# Fitting a minibinder to a bacterial DUF1566 domain-containing protein

This site on a bacterial DUF1566 domain-containing protein poses a mixed chemical problem. Aliphatic and aromatic side chains lie among charged residues, serines and exposed backbone, so a binder has to cover nonpolar surface while compensating any polar groups it takes away from water. The binder here is an 82-residue minibinder. All structures and effects on binding come from computation, not experiment.

Target sequence: MKKQKCVSLLGILLLSSSLVHAKECSKNVELTAPDSRYELLGGGKEVRDKKTGLIWQRCSLGQAWDGKTCANSTISYTWEEALKESKALGNGYRLPNIRELLTLVEYACRDTAINETYFPRTSYSFYWSSSPVGQSENSASAYYVYFEVGSSGTNPMWSKNKVRAVRTEN

Starting binder sequence: MKKEKLKINYDDLILAEDATEAEKIYRKQIKRLPPPDLKSEEDRKWILDIFRRMAQEIYILWGFSKEEKKKMLEAVEEVLKQ

Backbone model:
């Protein structure tokens, strides 16, 4: 069920909904994460961000680059699992801190707020950062980025969120 | 008939070395408002939302007070009202 465009003029169409993935970009704002910002590495499995020098896994954890897209489903992790699983990739990969993760946001767009050419099939969901909410001894929360709209927030560390790993350039 | 789009230096903001530089970058962004031909209320709200998110990130990253965050948002709202 993919095409639910428009109500007929005869009445309000009850949506036999597919969820249509419809990226929207502001007409008034220059793209902040244009294609020209990125470079593919590792046979298309890694993405260099030329502005920051950071190197990202192209696919969210749980997916695999198949030569054309990030295939399979994303996996959700608790915060502790996200830290461990990112590091387990090896080659210096880790969970990004909140500042690094925010550099992926395409601020001119939503649904999703990321460059989908370079990061295809990024989940609409929350992505963990390695940054805990830092000032309270009772804090058991960490920061995330919500790529549907490109905003940050906090979740309890026992929540399960998505992961995109990062490494620094050697 | 050239239409100038708003250029956002967001990465410079979140990667700034200190709060003074971050605030300076944010205020420079406000000086670029409004883009020409901003007519739609929906487009205004979208730009305001972008700046709300930037102010929220400055608040989170640099520990600005709620009063400072409020002033940052009010400055943008004033410029966008025309």

Each step modifies the current lead, the best design so far, and is compared with it.

## The binder's N-terminal loop and helix 3

Step 1. From what the model says, K5H likely diminishes binding. Lys5, in the binder's N-terminal loop, lies along target Asn28, Val29 and Glu30. Histidine keeps these neighbours and adds a hydrogen bond to the backbone of target Lys27, but binder Ile8 loses target Thr32 and binder Leu61 loses target Arg99. Giving up a positive charge near the target's acidic Glu30 may cost more than the new bond returns.

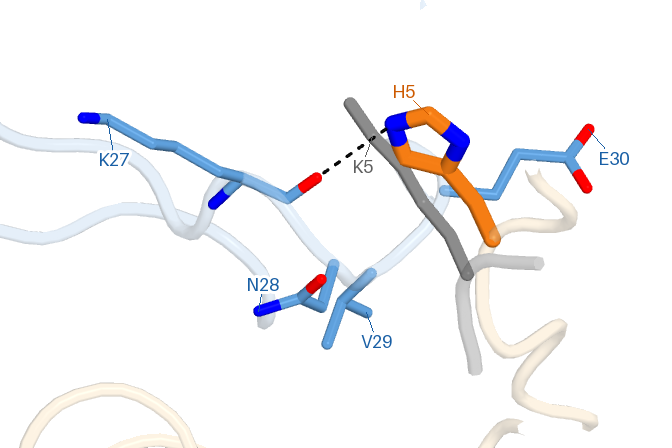
K5H, with the old side chain in gray, the new one in orange, and target Lys27, Asn28, Val29 and Glu30 in blue. Here and below, any dashes link polar atoms that lie close in one sampled model; some don't hold up in repeat predictions, and the text doesn't count them.

Step 2. The substitutions are I8V and E57N, and the predicted verdict is neutral for binding. In the loop, the shorter Val8 only grazes target Thr32, on which Ile8 rests. In helix 3, Asn57 keeps the glutamate's contact with target Leu102 and hydrogen bond to Ser152, and adds bonds to target Tyr107 and the backbone of Gly150 and Ser152. Binder Asp11 loses its salt bridge to target Lys51. Gains and losses may cancel, and neither substitution is kept.

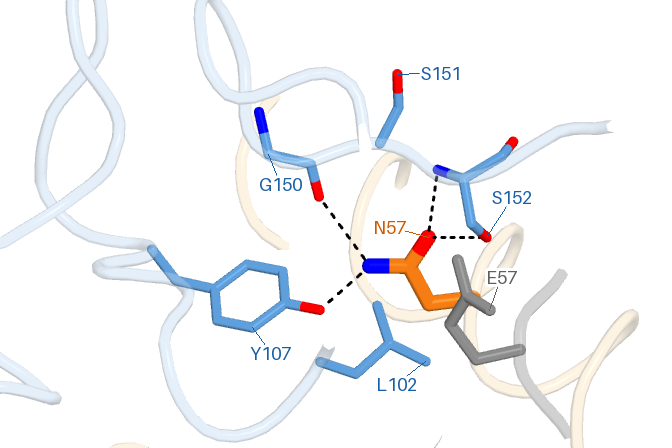
E57N with target Leu102, Tyr107, Gly150, Ser151 and Ser152.

Step 3. Against the target, the D43E and E57F variant is predicted to perform worse than the current lead. In helix 3, Glu43 reaches a hydrogen bond with target Ser26, whereas Asp43 only brushes target Asn28. Phe57 still touches target Leu102 but cannot hydrogen-bond to Ser152. Leaving that serine unpartnered is a plausible cost, though the substitutions are not separated.

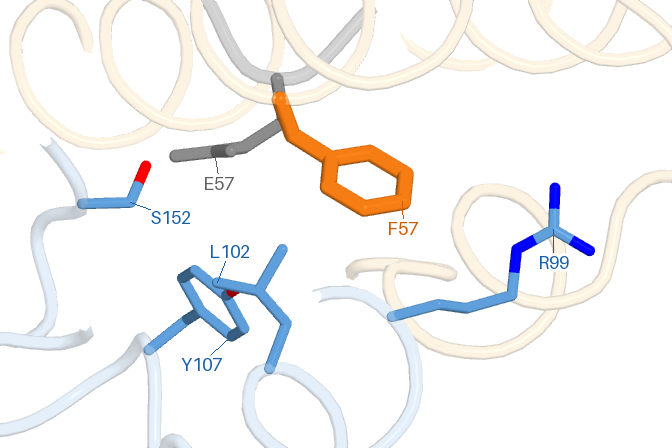
E57F with target Arg99, Leu102, Tyr107 and Ser152.

Step 4. For the K5N variant, the computed verdict is an impaired binder. Asparagine meets the same target residues as lysine, Asn28 through Glu30, so the contacts do not explain the drop. As with histidine, the loss of lysine's charge or reach may matter. The starting design remains the current lead.

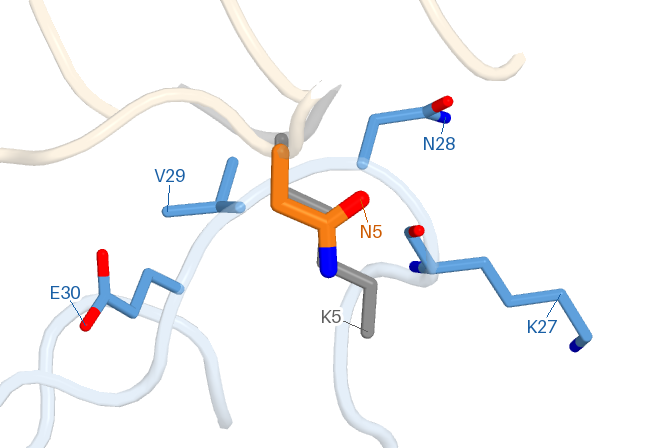
K5N with target Lys27, Asn28, Val29 and Glu30.

Step 5. If Y26F, R53I and E57N are introduced, binding is expected to improve. Position 26, in binder helix 2, has no lasting target contact with either ring. In helix 3, Ile53 gives up arginine's hydrogen bond to the backbone of target Val149, keeps its contact with Tyr107, and settles against Val149 and Ser151. Asn57 again bonds to target Tyr107, Gly150 and Ser152. Its amide both donates and accepts hydrogen bonds, which probably suits this backbone-rich patch, but no single substitution can be credited. All three enter the current lead.

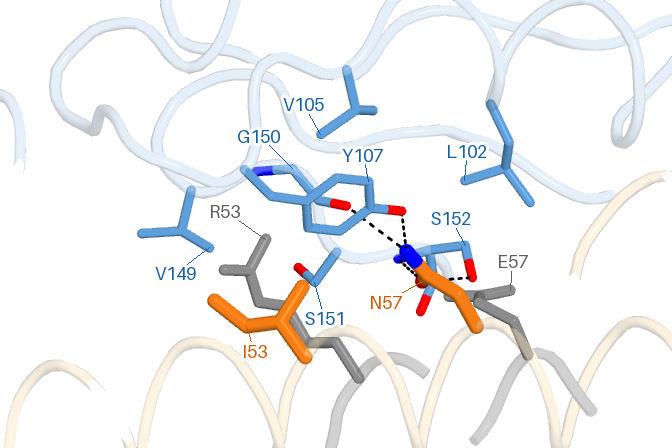
E57N and R53I with target Leu102, Val105, Tyr107 and Val149 through Ser152.

## Helix 1, the adjoining loop and the flanks of helix 3

Step 6. The model suggests that L6A, Y10F and L15Q together weaken binding. In the loop, Ala6 preserves the backbone pairing with target Asn28 and Glu30 but offers Val29 a smaller side chain. In helix 1, Phe10 stays against target Tyr107 without tyrosine's hydrogen bond, and Gln15 skims target Arg99 where leucine has no steady partner. Either the reduced bulk or the missing hydroxyl could contribute.

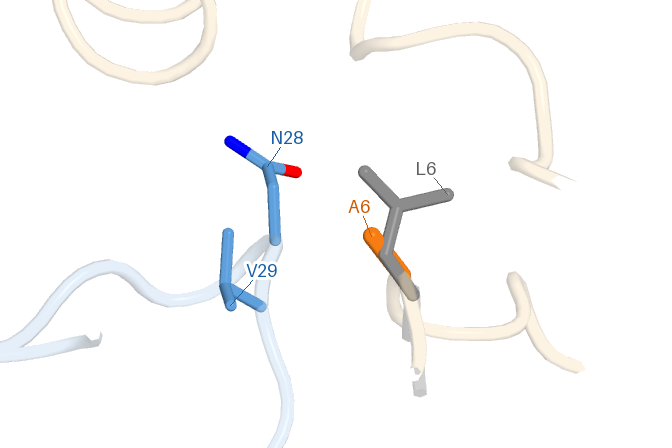
L6A with target Asn28 and Val29.

Step 7. The substitution is W46F, and the modelled verdict is neutral. Like tryptophan, phenylalanine at this helix 3 position covers target Glu24, Cys25, Ser26 and Arg110, and binder Asp49 gains a salt bridge to that arginine. The smaller ring appears sufficient, but the current lead keeps Trp46.

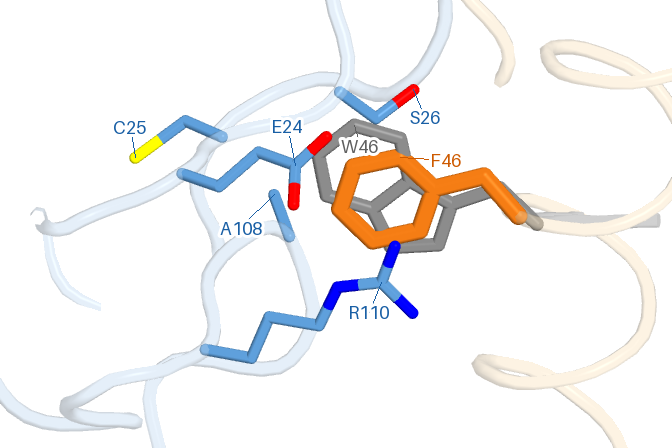
W46F with target Glu24, Cys25, Ser26, Ala108 and Arg110.

Step 8. The variant with I14V, D49W and I60F performs on par with the current lead in the prediction. In helix 1, Val14 retains the backbone hydrogen bond to target Arg99 while its packing moves from target Thr103 to Arg99 and Leu102. In helix 3, Trp49 reaches target Val149 from a previously unengaged position. Phe60 extends isoleucine's coverage of target Tyr143 and Ser152 to Gly153 and Thr154. The wider contact brings no net gain, and none of these is kept.

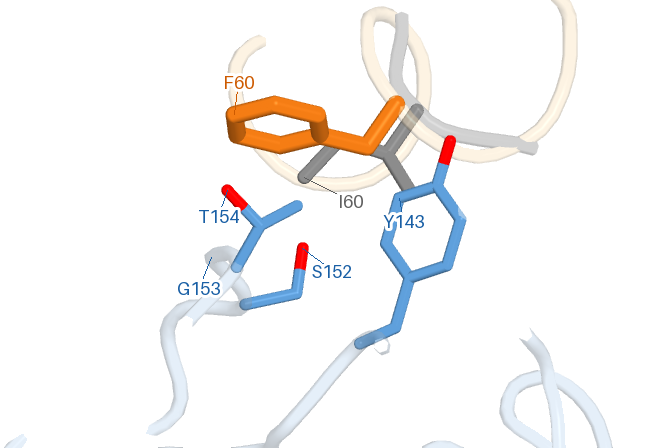
I60F with target Tyr143, Ser152, Gly153 and Thr154.

Step 9. For the K5Y and D11Q variant, the predicted verdict is a poorer binder. Tyr5 follows target Lys27 through Glu30 just as lysine does. In helix 1, Gln11 still touches target Lys51 but loses aspartate's salt bridges to it and to target Arg37. Both substitutions remove a charge near an opposite one, so weaker electrostatic pairing is a reasonable inference.

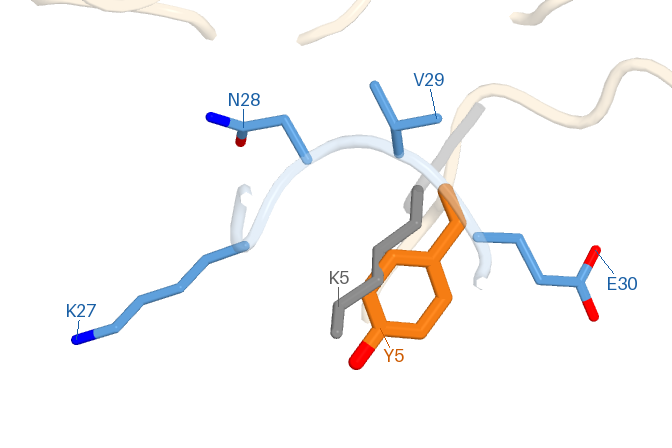
K5Y with target Lys27, Asn28, Val29 and Glu30.

Step 10. If L15N and I60L are introduced, the expected result is impaired binding. Binder position 15 has no persistent target contact before or after, and Leu60 meets target Tyr143 and Ser152 as isoleucine does. The contacts leave this result unexplained.

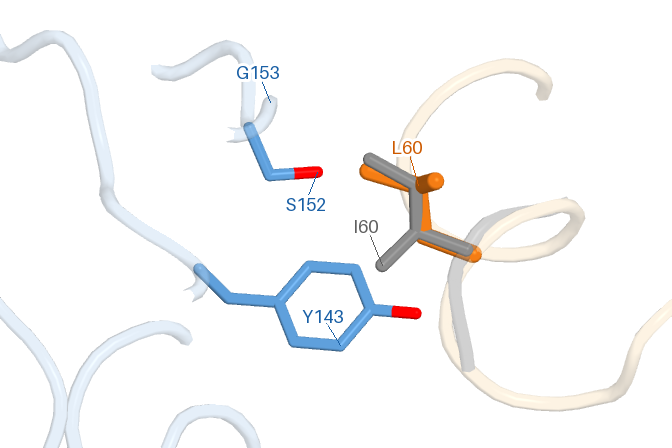
I60L with target Tyr143, Ser152 and Gly153.

## Around target Tyr107, Arg99 and Val29

Step 11. According to the model, Y10T with I53N likely enhances binding. Thr10 gives up the hydrogen bond to target Tyr107 but stays against its ring and also touches target Thr32. Asn53 lies against target Tyr107 and Gly150 and restores the bond to the Val149 backbone that isoleucine cannot make. Elsewhere, the backbones of binder Leu15 and Ala16 bond to target Arg99, and binder Gln56 bonds to the backbone of target Ser152. Compact polar side chains may let both helices seat better. The pair shares the credit and joins the current lead.

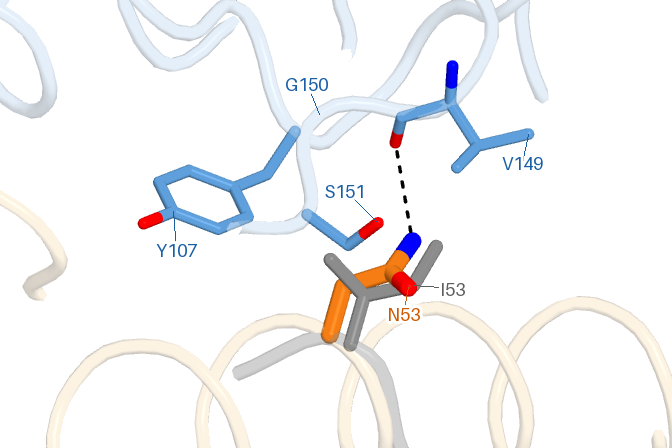
I53N with target Tyr107, Val149, Gly150 and Ser151.

Step 12. The substitutions are K5H, I8N and A16Q, and the computed verdict is strongly destabilizing for binding. The binder shifts, and all three loop positions lose their target partners: Lys27 through Glu30 for position 5, Val29 and Thr32 for position 8, and Arg99 for position 16. The backbone pairing of binder Leu6 goes too, and new contacts with target Glu30 do not compensate. A polar amide at nonpolar position 8 may help dislodge the loop, although K5H is already unfavorable alone.

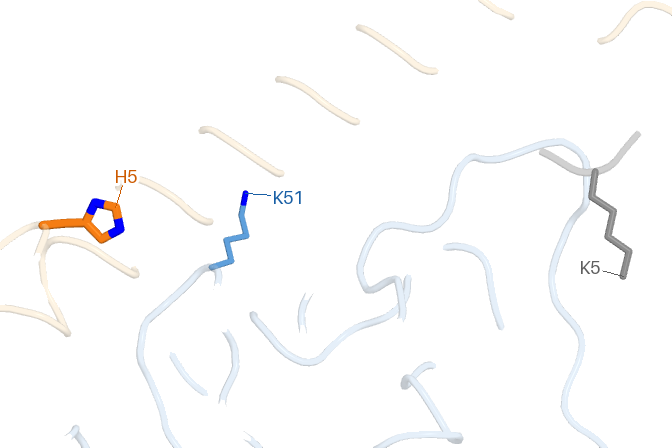
K5H, with the old binder laid onto the new pose and target Lys51 drawn.

Step 13. Against the target, the D43V, I60L and W62F variant is predicted to perform far worse than the current lead. Each of these helix 3 positions gains contact: Val43 with target Asn28, Leu60 with target Gly153, and Phe62 with target Arg99. However, binder Leu15 loses its backbone bond to that arginine, binder Lys5 leaves target Lys27, and binder Asn57 leaves target Ser151. These changes do not readily account for so large a drop.

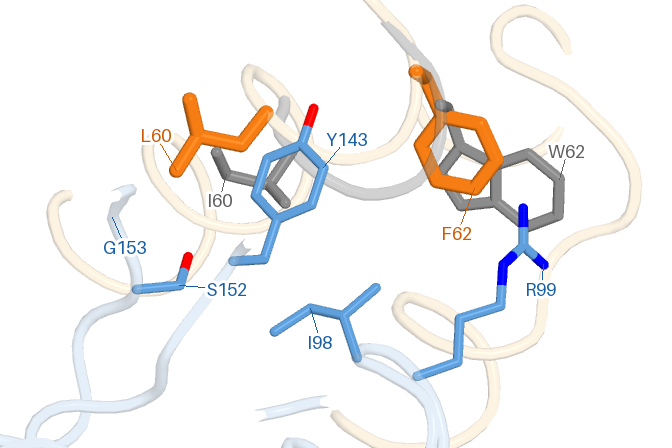
I60L and W62F with target Ile98, Arg99, Tyr143, Ser152 and Gly153.

Step 14. For the N53K variant, the modelled verdict is an impaired binder. Lysine keeps the bond to the backbone of target Val149 and adds packing against Val149 and Ser151. Meanwhile binder Asn57 loses its contact with that serine, and binder Leu15 loses its bond to target Arg99. A long, positive side chain may fit poorly here, which is consistent with the predicted gain in the step that replaces Arg53.

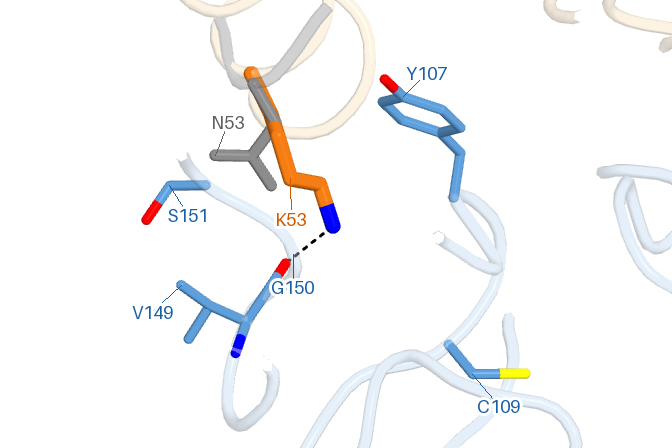
N53K with target Tyr107, Cys109, Val149, Gly150 and Ser151.

Step 15. If I8L is introduced, the predicted verdict for binding is improvement. Ile8 touches target Val29 and Thr32, while Leu8 rests on Val29 alone, so no added contact explains the gain. Leucine has the same size but branches farther from the backbone, which may let the loop lie more comfortably. The substitution is kept.

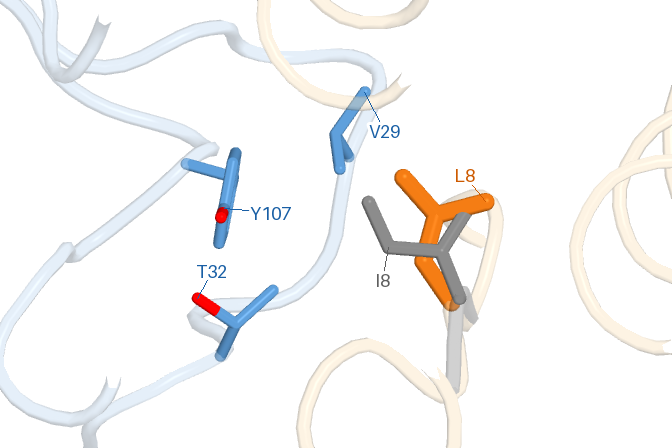
I8L with target Val29, Thr32 and Tyr107.

## The whole interface

The best design is that of step 15. It carries I8L, Y10T, Y26F, R53N and E57N relative to the starting binder and is predicted to bind far better than it.

Final binder sequence: MKKEKLKLNTDDLILAEDATEAEKIFRKQIKRLPPPDLKSEEDRKWILDIFRNMAQNIYILWGFSKEEKKKMLEAVEEVLKQ

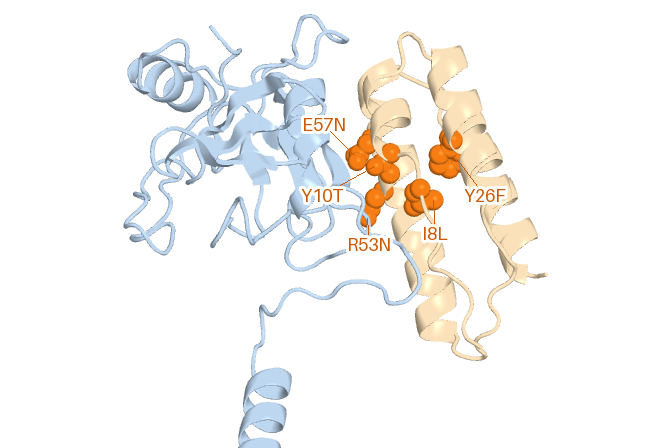
The whole final complex, with the target in pale blue, the binder in pale orange and the side chains that differ from the start as orange spheres.

## What this target wants from a binder

In binder helix 3, the predictions favor short amides at positions 53 and 57, which hydrogen-bond to the target backbone from Val149 to Ser152. The preference for asparagine over lysine at 53 is shown by a single substitution, while Asn57 is tested only in combinations. Nonpolar binder residues surround these amides: Ile50 and Met54 on target Tyr107, Ile60 on target Tyr143, and Leu61 on target Leu102 and Arg99. At binder position 46, tryptophan and phenylalanine serve about equally.

Along target Asn28 to Glu30, the predictions favor a binder loop with lysine at 5, backbone pairing through Leu6, and leucine at 8. In and just after helix 1, the favored arrangement has compact Thr10 beside target Tyr107, acidic Asp11 facing target Arg37, and the backbone of positions 14 to 16 available to target Arg99.

The predictions argue most directly against histidine or asparagine at binder position 5 and lysine at 53. Ala6, Asn8, Gln11, Phe57 and Leu60 also warrant caution, although each appears only alongside other substitutions. Touching more of the target does not by itself improve predicted binding.